The target is a bacterial response regulator: MDSPIALIVEDERDLADIFAMALRSAGFEVETVQSGNAALARLDEIAPDLVVLDLHLPGVGGATILRHIREDARLAATRVIVATADDRTAELLQDQADLVLIKPVSLNQLRDLSTRLGSTTSPNRDEGAGDNAPRAEA

The starting binder is a nanobody, numbered sequentially along its chain: QVQLQESGGGLVQPGGSLRLSCAASGSISDIKRMGWYRQPPGKQREWVATISKSGYTTYADSVKGRFAISRDNAKNTVYLQMNDLKPEDTAVYYCNAITLFGESWGQGTQVTVSS

Predicted structure:
Amino acid sequence: MDSPIALIVEDERDLADIFAMALRSAGFEVETVQSGNAALARLDEIAPDLVVLDLHLPGVGGATILRHIREDARLAATRVIVATADDRTAELLQDQADLVLIKPVSLNQLRDLSTRLGSTTSPNRDEGAGDNAPRAEA
Amino acid sequence: QVQLQESGGGLVQPGGSLRLSCAASGSISDIKRMGWYRQPPGKQREWVATISKSGYTTYADSVKGRFAISRDNAKNTVYLQMNDLKPEDTAVYYCNAITLFGESWGQGTQVTVSS
Repeated sequence: MDSPIALIVEDERDLADIFAMALRSAGFEVETVQSGNAALARLDEIAPDLVVLDLHLPGVGGATILRHIREDARLAATRVIVATADDRTAELLQDQADLVLIKPVSLNQLRDLSTRLGSTTSPNRDEGAGDNAPRAEA
Repeated sequence: QVQLQESGGGLVQPGGSLRLSCAASGSISDIKRMGWYRQPPGKQREWVATISKSGYTTYADSVKGRFAISRDNAKNTVYLQMNDLKPEDTAVYYCNAITLFGESWGQGTQVTVSS
């Protein structure tokens, strides 16, 4: 069974490392990019199960990235967690995001959330019993 | 768990219109967005349209301008208005609901566009 993929879009290295550690402990294969341009380029190449997205990035901003994800058929099932210090911008975008976290992010909160996401975000759950719903491919 | 029930499919001539409905029940407060996918004969399922809880909509390029997704929050029902239908729109249409921790699917409704 393949591990779910997480893409972290965060220009602060220490915070990106904290997100990565939490998501890896929850079973994700994690990639990190430090700019909006790198995020857009990577999203053209992979379809992650989860994106953790800072709204304030050098170059292309996080709101543009979120819109890109929501408009791309390949990424329709991708979950997006927005992490931001700007609570007004976060409120404007909370409808497009699956969850918004206001910085500073509690390590315990992030770890608990990542664990729940890891247990429920498995790609292509291909089990013969219990969960027989058809799955969309983007 | 969220349960979804589609209706409204059928046979229609090219250029015609149909309106699909998807009623949601169960843990509906957990839904972040609902949408429609379709599976044409012999092809993979493809995304059609998505609507958020507050009504923000997105569409696949192949249906922009012809299809409109909408939501009636009082009835917990999402609609797909399909106008100017073409033979390539023939497919089984599936309703989908996405929560933070999972997703649910309807059983599908057949749409056939044929002269």

All structures and binding outcomes here are predicted by computation, not measured.

The first step is Ser54Tyr/Thr58Asp, in the binder's CDR2. The starting design cannot be placed reliably on the target, so neither old residue has known partners. The predicted result is a decline in binding. The variant, with its added ring and negative charge, cannot be placed either, which leaves the cause open. The starting design remains the template, meaning the best design so far, on which the next step builds.

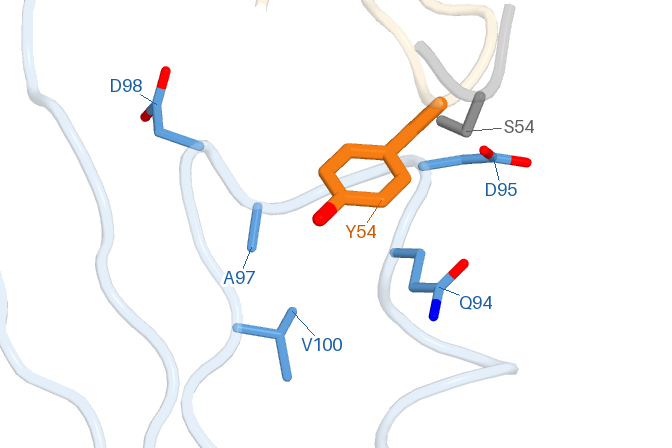
Ser54Tyr near target Gln94, Asp95 and Asp98, with the old binder laid onto the new pose, the old side chain gray, the new one orange and target residues blue. In every panel, a dashed line is a polar contact in that particular model; only those that persist from model to model count as bonds in the text.

Next is Tyr56Phe, which removes a hydroxyl from a CDR2 ring whose contacts are also unknown. Computed binding afterward is about the same. The pose is still uncertain, and the template keeps its tyrosine.

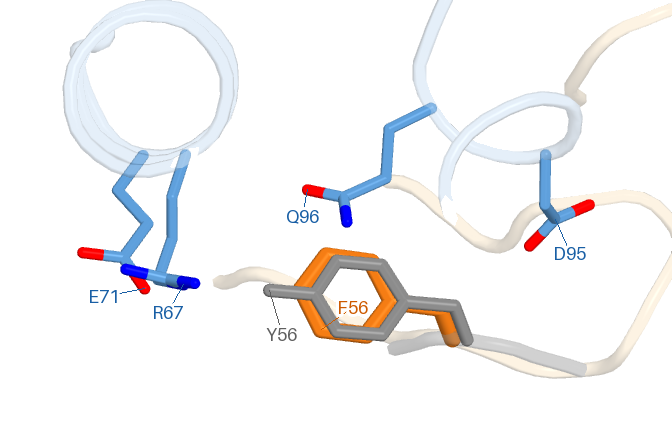
Tyr56Phe with target Arg67, Glu71, Asp95 and Gln96.

Phe101Ile replaces a CDR3 aromatic, again without known partners, with a smaller, branched hydrophobe. As a variant of the template, it is predicted to be a weaker binder. There are no dependable contacts to explain why, and Phe101 stays.

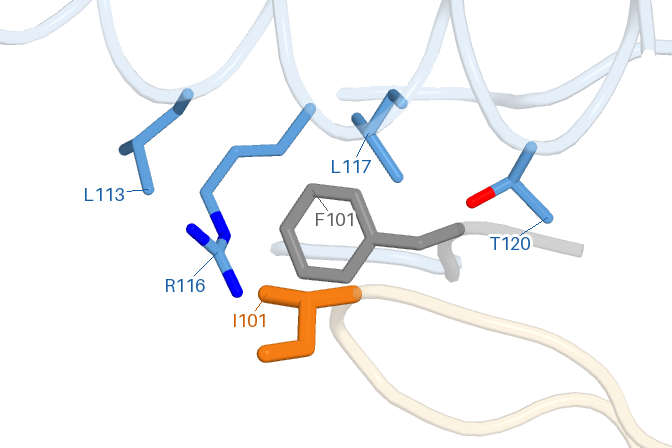
Phe101Ile with target Leu113, Arg116, Leu117 and Thr120.

Thr58Asp/Phe101Thr makes both CDR2 and CDR3 more polar, at positions whose contacts remain undefined. Modelled recognition of the target is poorer than in the template. No convincing pose emerges, and either mutation could be responsible, so neither is kept.

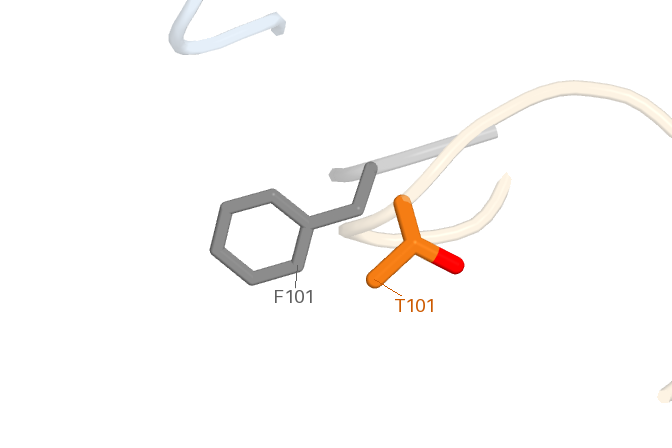
Phe101Thr with the old binder laid onto the new pose and no target residue near enough to draw.

Lys32Thr/Glu103Thr exchanges long, charged side chains in CDR1 and CDR3, neither with an assigned partner, for short, neutral ones. All told, this variant is predicted to bind more strongly, and it becomes the template. There is now a credible pose, in which binder Thr32 rests against target Asp98 and hydrogen-bonds to it, while Thr103 has no consistent partner. A small hydroxyl donor plausibly suits that carboxylate, though removing Glu103 may also contribute.

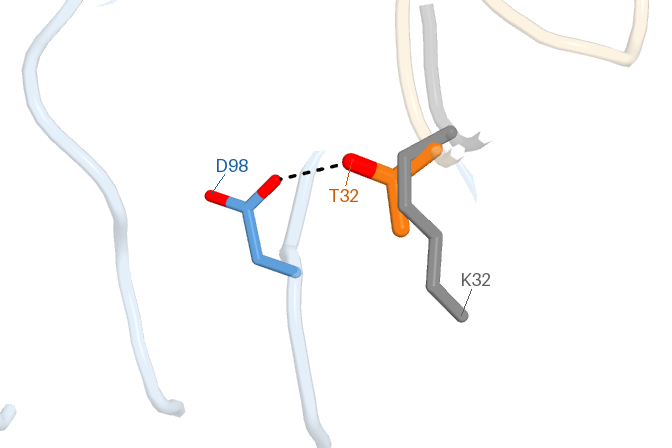
Lys32Thr beside target Asp98.

The next step is Lys53Asn/Ser54Pro/Ile98Val. In the template, Lys53 grazes target Asp95, Ser54 hydrogen-bonds to it through both backbone and side chain, and Ile98 in CDR3 leans on target Arg79. The computed outcome is a large decline in binding, and the variant is dropped. Its pose is no longer reliable. Proline has neither an amide hydrogen nor a hydroxyl to offer Asp95, which makes it a reasonable suspect, but the other mutations cannot be cleared.

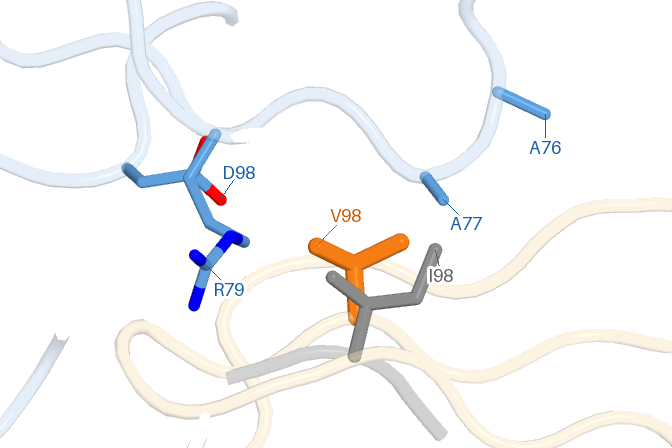
Ile98Val with target Ala76, Ala77, Arg79 and Asp98.

In Ser52Ala/Thr99Tyr/Thr103His, the outgoing Ser52 hydrogen-bonds to target Asp95, Thr99 brushes target Arg79, and Thr103 has no lasting contact. Predicted binding after these mutations is weaker, so the template stands. The variant has no trustworthy placement. Losing the serine hydroxyl could account for that, as could crowding CDR3 with rings.

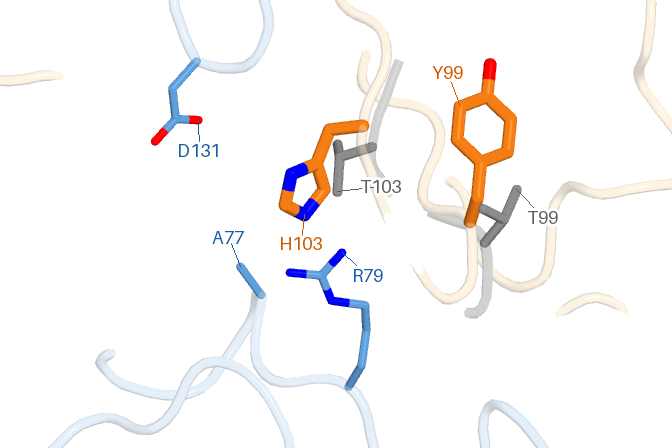
Thr99Tyr/Thr103His with target Ala77, Arg79 and Asp131.

Tyr56Phe/Ile98Leu alters the binder ring lying against target Gln96 and the isoleucine lying against target Arg79. Relative to the template, this is expected to be a weaker binder, and it is set aside. Phe56 still meets Gln96, while Leu98 contacts target Ala77 instead of Arg79. Giving up the Arg79 packing may be what costs it.

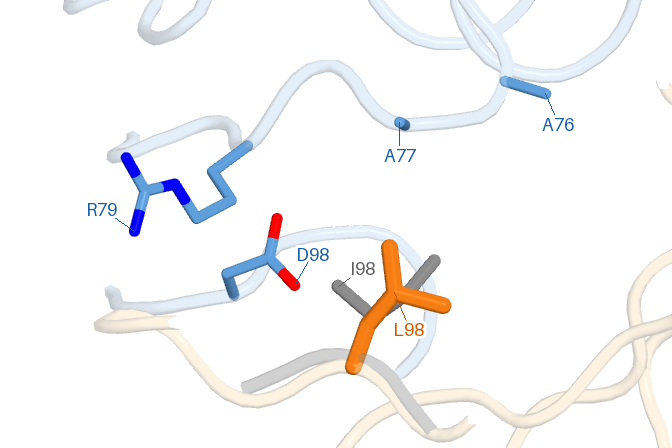
Ile98Leu with target Ala76, Ala77, Arg79 and Asp98.

Then comes Ser52Arg/Thr58Leu/Phe101Asp. Binder Ser52 bonds to target Asp95, and Thr58 just reaches target Arg70. Phe101 lies against target Arg116, Leu117 and Thr120, with a backbone hydrogen bond to the last. Predicted recognition is far poorer than in the template, which is retained. The variant has no dependable pose. A carboxylate would probably sit badly beside Leu117, although a bulky arginine at binder position 52 could be disruptive too.

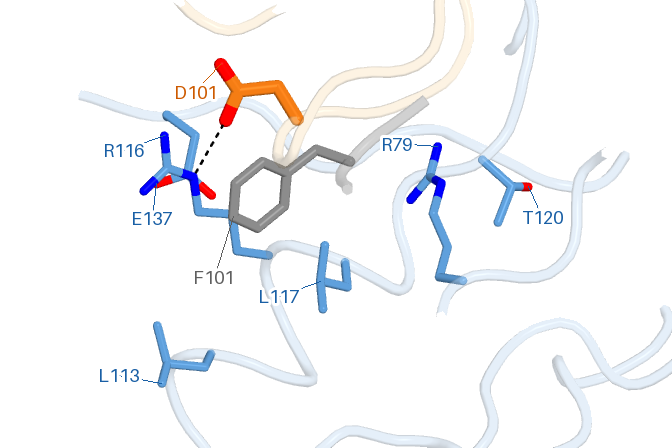
Phe101Asp with target Arg79, Leu113, Arg116, Leu117 and Thr120.

Tyr56Phe now returns alone, on a template where the tyrosine rests on target Gln96. Overall, the variant is computed to bind about as well, and it is not adopted. Phe56 makes only glancing contact with target Asp95. The hydroxyl seems dispensable, which points to Ile98Leu, alone or in combination, as the problem in the earlier pair.

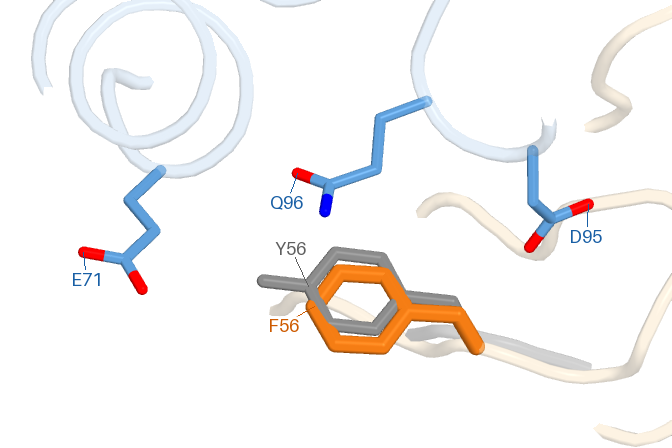
Tyr56Phe with target Glu71, Asp95 and Gln96.

Ser54Lys/Gly102Asp replaces the serine bonded to target Asp95 and a CDR3 glycine that skims target Arg79. The predicted result is an improvement in binding, and this becomes the template. Lys54 keeps the backbone hydrogen bond to Asp95 and lies against it, while Asp102 bonds to Arg79 through its backbone. The pose shifts as well: binder Ser52 settles against Asp95, and Thr58 presses on target Arg70 and hydrogen-bonds to its backbone. Each new charge complements its target neighbor, which may help, though no salt bridge appears for either and their contributions cannot be separated.

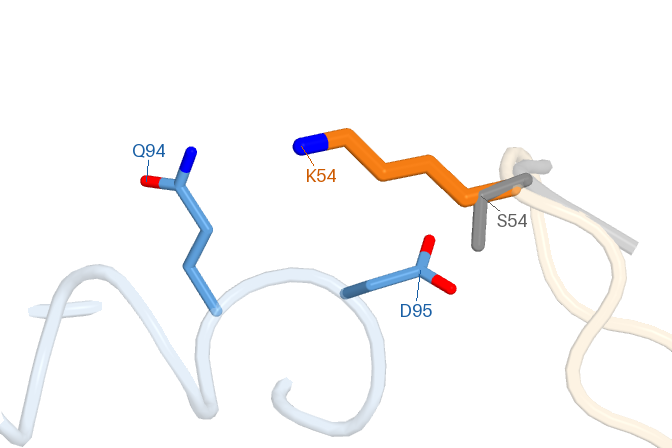
Ser54Lys with target Gln94 and Asp95.

Phe101Val shrinks the residue that now covers target helix residues Leu113, Arg116 and Leu117 and bonds through its backbone to target Thr120. Modelled binding afterward is stronger, so valine joins the template. It keeps Arg116 and Leu117 but gives up Leu113 and Thr120, and binder Tyr94 loses its contact with target Pro134. Those losses do not explain a gain. A compact hydrophobe may seat the loop better here, but isoleucine fared worse on the starting design, so smaller is not a general rule.

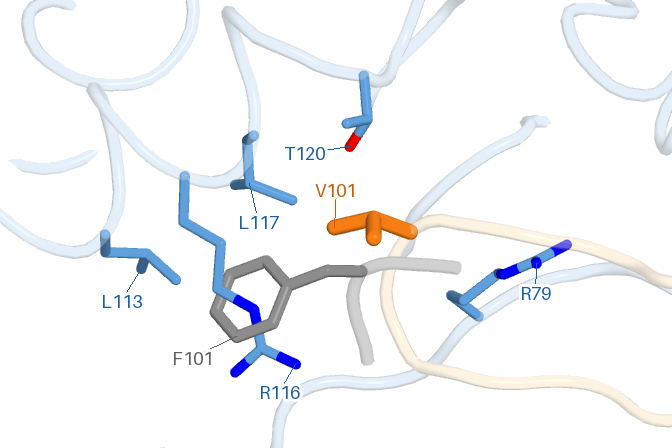
Phe101Val with target Arg79, Leu113, Arg116, Leu117 and Thr120.

Ser104Asp adds a negative charge at the end of CDR3, where the serine has no persistent partner. As a variant of the template, it is predicted to be about equally effective. The aspartate finds no partner either, which probably explains the indifference, and Ser104 stays.

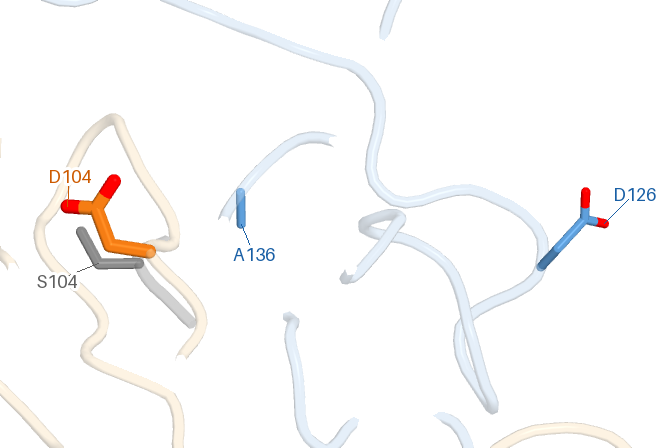
Ser104Asp with target Asp126 and Ala136.

The following step is Leu100Asn/Thr103Phe. Binder Leu100 makes a backbone hydrogen bond to target Arg79 and nestles among target Ile81, Leu99 and Leu117. Thr103 by now hydrogen-bonds to target Arg79 and Asp131. Computed recognition falls far below the template's, and both mutations are discarded. The variant cannot be positioned with any certainty. An amide is probably a poor match for that hydrophobic patch, and phenylalanine cannot reproduce the threonine's hydroxyl bonds, so either could do the damage.

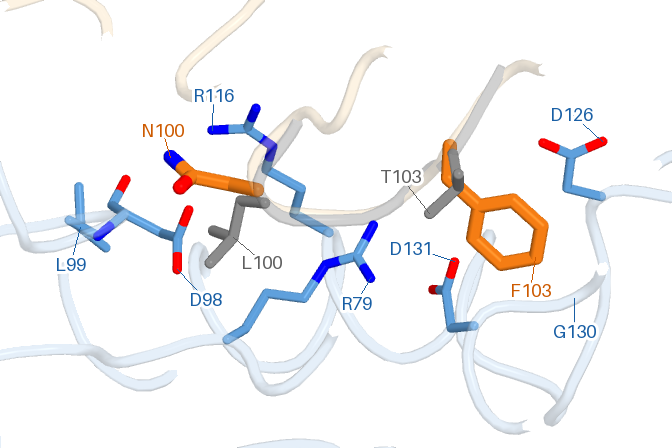
Leu100Asn/Thr103Phe laid onto the earlier design's pose, with target Arg79, Leu99, Arg116 and Asp131.

Thr32Ser/Arg33Leu/Thr103Met changes that same CDR3 threonine along with the CDR1 residues facing target Asp98. Binder Thr32 touches and hydrogen-bonds to Asp98, and Arg33 forms a salt bridge with it. Arg33 also bonds to the backbone of target Ala76 and lies against target Arg70 despite their like charges. Taken together, the mutations are predicted to weaken binding greatly, and the template is unchanged. No reliable pose survives. Leucine can supply none of the arginine's polar interactions, a likely cause that this step does not isolate.

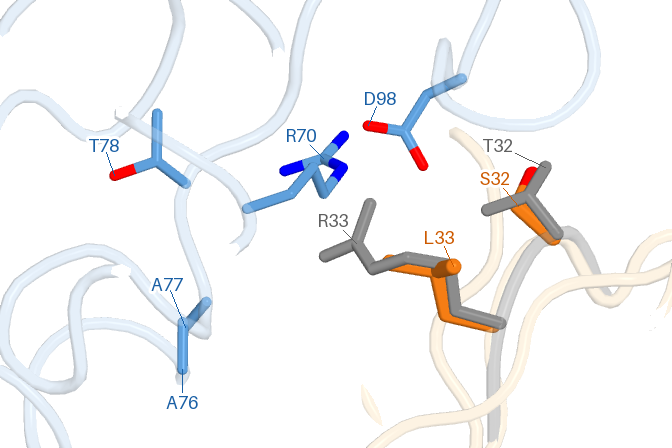
Thr32Ser/Arg33Leu laid onto the earlier design's pose, with target Arg70, Ala76, Thr78 and Asp98.

In Asp30Leu/Lys53Asn/Ile98Leu, the outgoing Asp30 in CDR1 has no regular partner, Lys53 bonds through its backbone to target Asp95, and Ile98 only brushes target Ala76, Arg79 and Asp98. The modelled outcome is an improvement in binding, and all three are carried forward. Leu30 grazes target Arg116, Asn53 has no stable contact, and Leu98 fits against both target Ala77 and Arg79.

The pose moves, bringing binder Tyr56 against Asp95 and Leu100 against Arg79. Binder Ser52 trades its earlier Asp95 contacts for a hydrogen bond to that residue's backbone, and Lys54 loses its backbone bond there. Leu98 reaches Arg79 here, as it did not when paired with Tyr56Phe, so its value may depend on its surroundings. Still, no single mutation can claim the gain.

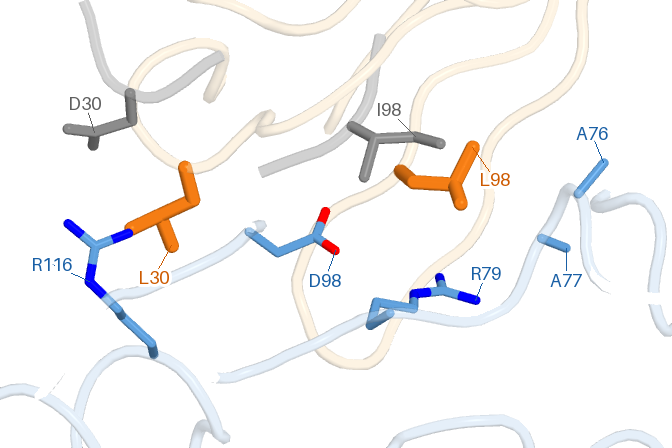
Asp30Leu/Ile98Leu with target Ala76, Ala77, Arg79, Asp98 and Arg116.

Leu98Ser puts a small polar residue in place of the leucine resting on target Ala77 and Arg79. Predicted binding after this mutation is much weaker, so leucine stays. Ser98 holds no lasting contact, and the binder shifts. Since this is a lone mutation, it suggests that nonpolar bulk here helps brace CDR3 against the target.

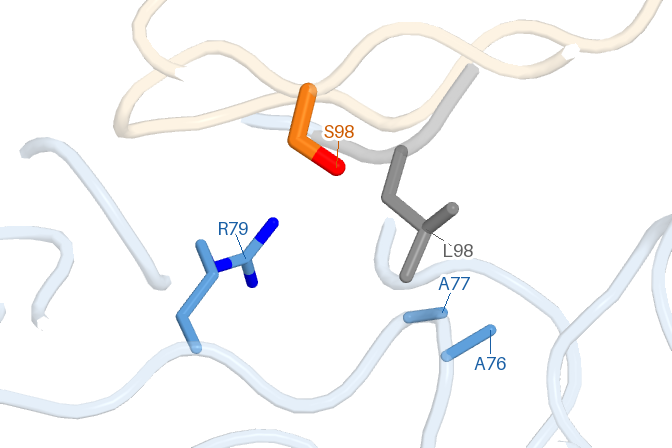
Leu98Ser with target Ala76, Ala77 and Arg79.

Arg33Phe/Thr103Ile/Ser104Ile makes three polar positions hydrophobic. Binder Arg33 pairs with target Asp98, lies along Arg70 and bonds to the backbones of Ala76 and Thr78. Thr103 bonds to target Arg79, while Ser104 is unengaged. Against the template, the variant is expected to be a far weaker binder, and it is not kept. Its placement is uncertain. Loss of the arginine's network is again a plausible cause, but both variants that remove Arg33 also remove Thr103.

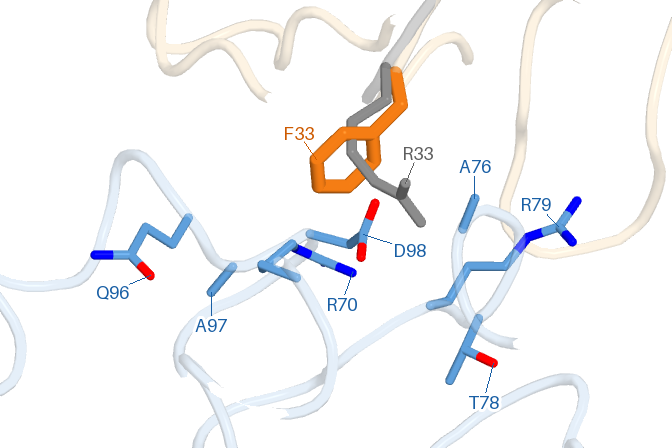
Arg33Phe laid onto the earlier design's pose, with target Arg70, Ala76, Thr78 and Asp98.

The best design overall carries Asp30Leu/Lys32Thr/Lys53Asn/Ser54Lys/Ile98Leu/Phe101Val/Gly102Asp/Glu103Thr. It has a confidently modelled interface and is predicted to bind far better than the start.

Its sequence is: QVQLQESGGGLVQPGGSLRLSCAASGSISLITRMGWYRQPPGKQREWVATISNKGYTTYADSVKGRFAISRDNAKNTVYLQMNDLKPEDTAVYYCNALTLVDTSWGQGTQVTVSS

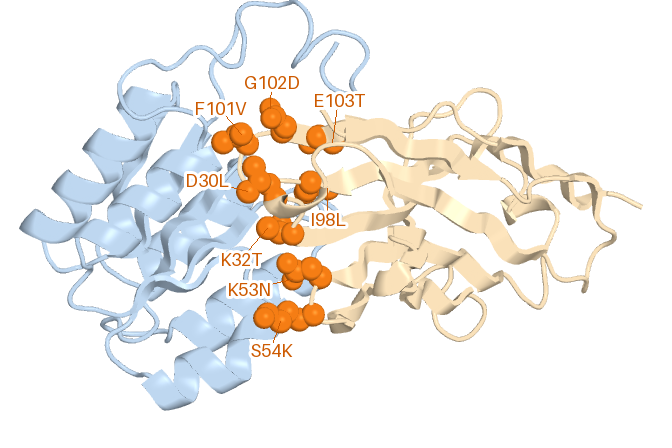
The whole final complex, with the target pale blue, the binder pale orange and side chains that differ from the start as orange spheres.

For this target, the predictions favor a CDR3 that combines hydrophobic packing with hydrogen bonds to target Arg79. Binder Thr99, Leu100 and Asp102 engage that arginine through their backbones, and Thr103 through its hydroxyl. Aliphatic side chains supply the packing: binder Leu98 on target Ala77 and Arg79, Leu100 on target Arg79, Ile81, Arg116 and Leu117, and Val101 on target Phe28 and Leu117.

At the target's acidic loop residue Asp98, they favor a small hydroxyl donor at binder position 32 and arginine at 33. Around target Asp95 and Gln96, the preferred CDR2 has serine at 52, lysine at 54 and an aromatic ring at 56, where the hydroxyl appears optional. Binder Thr58 on target Arg70 and framework Trp47 on target Ala73 and Ala76 complete the surface.

The clearest thing to avoid is a small polar residue at binder position 98. With less certainty, because the mutations come in groups, the predictions also disfavor polar residues at 100 and 101, proline at 54, aspartate at 58, loss of the hydroxyl at 52, and hydrophobic replacements for Arg33 or Thr103.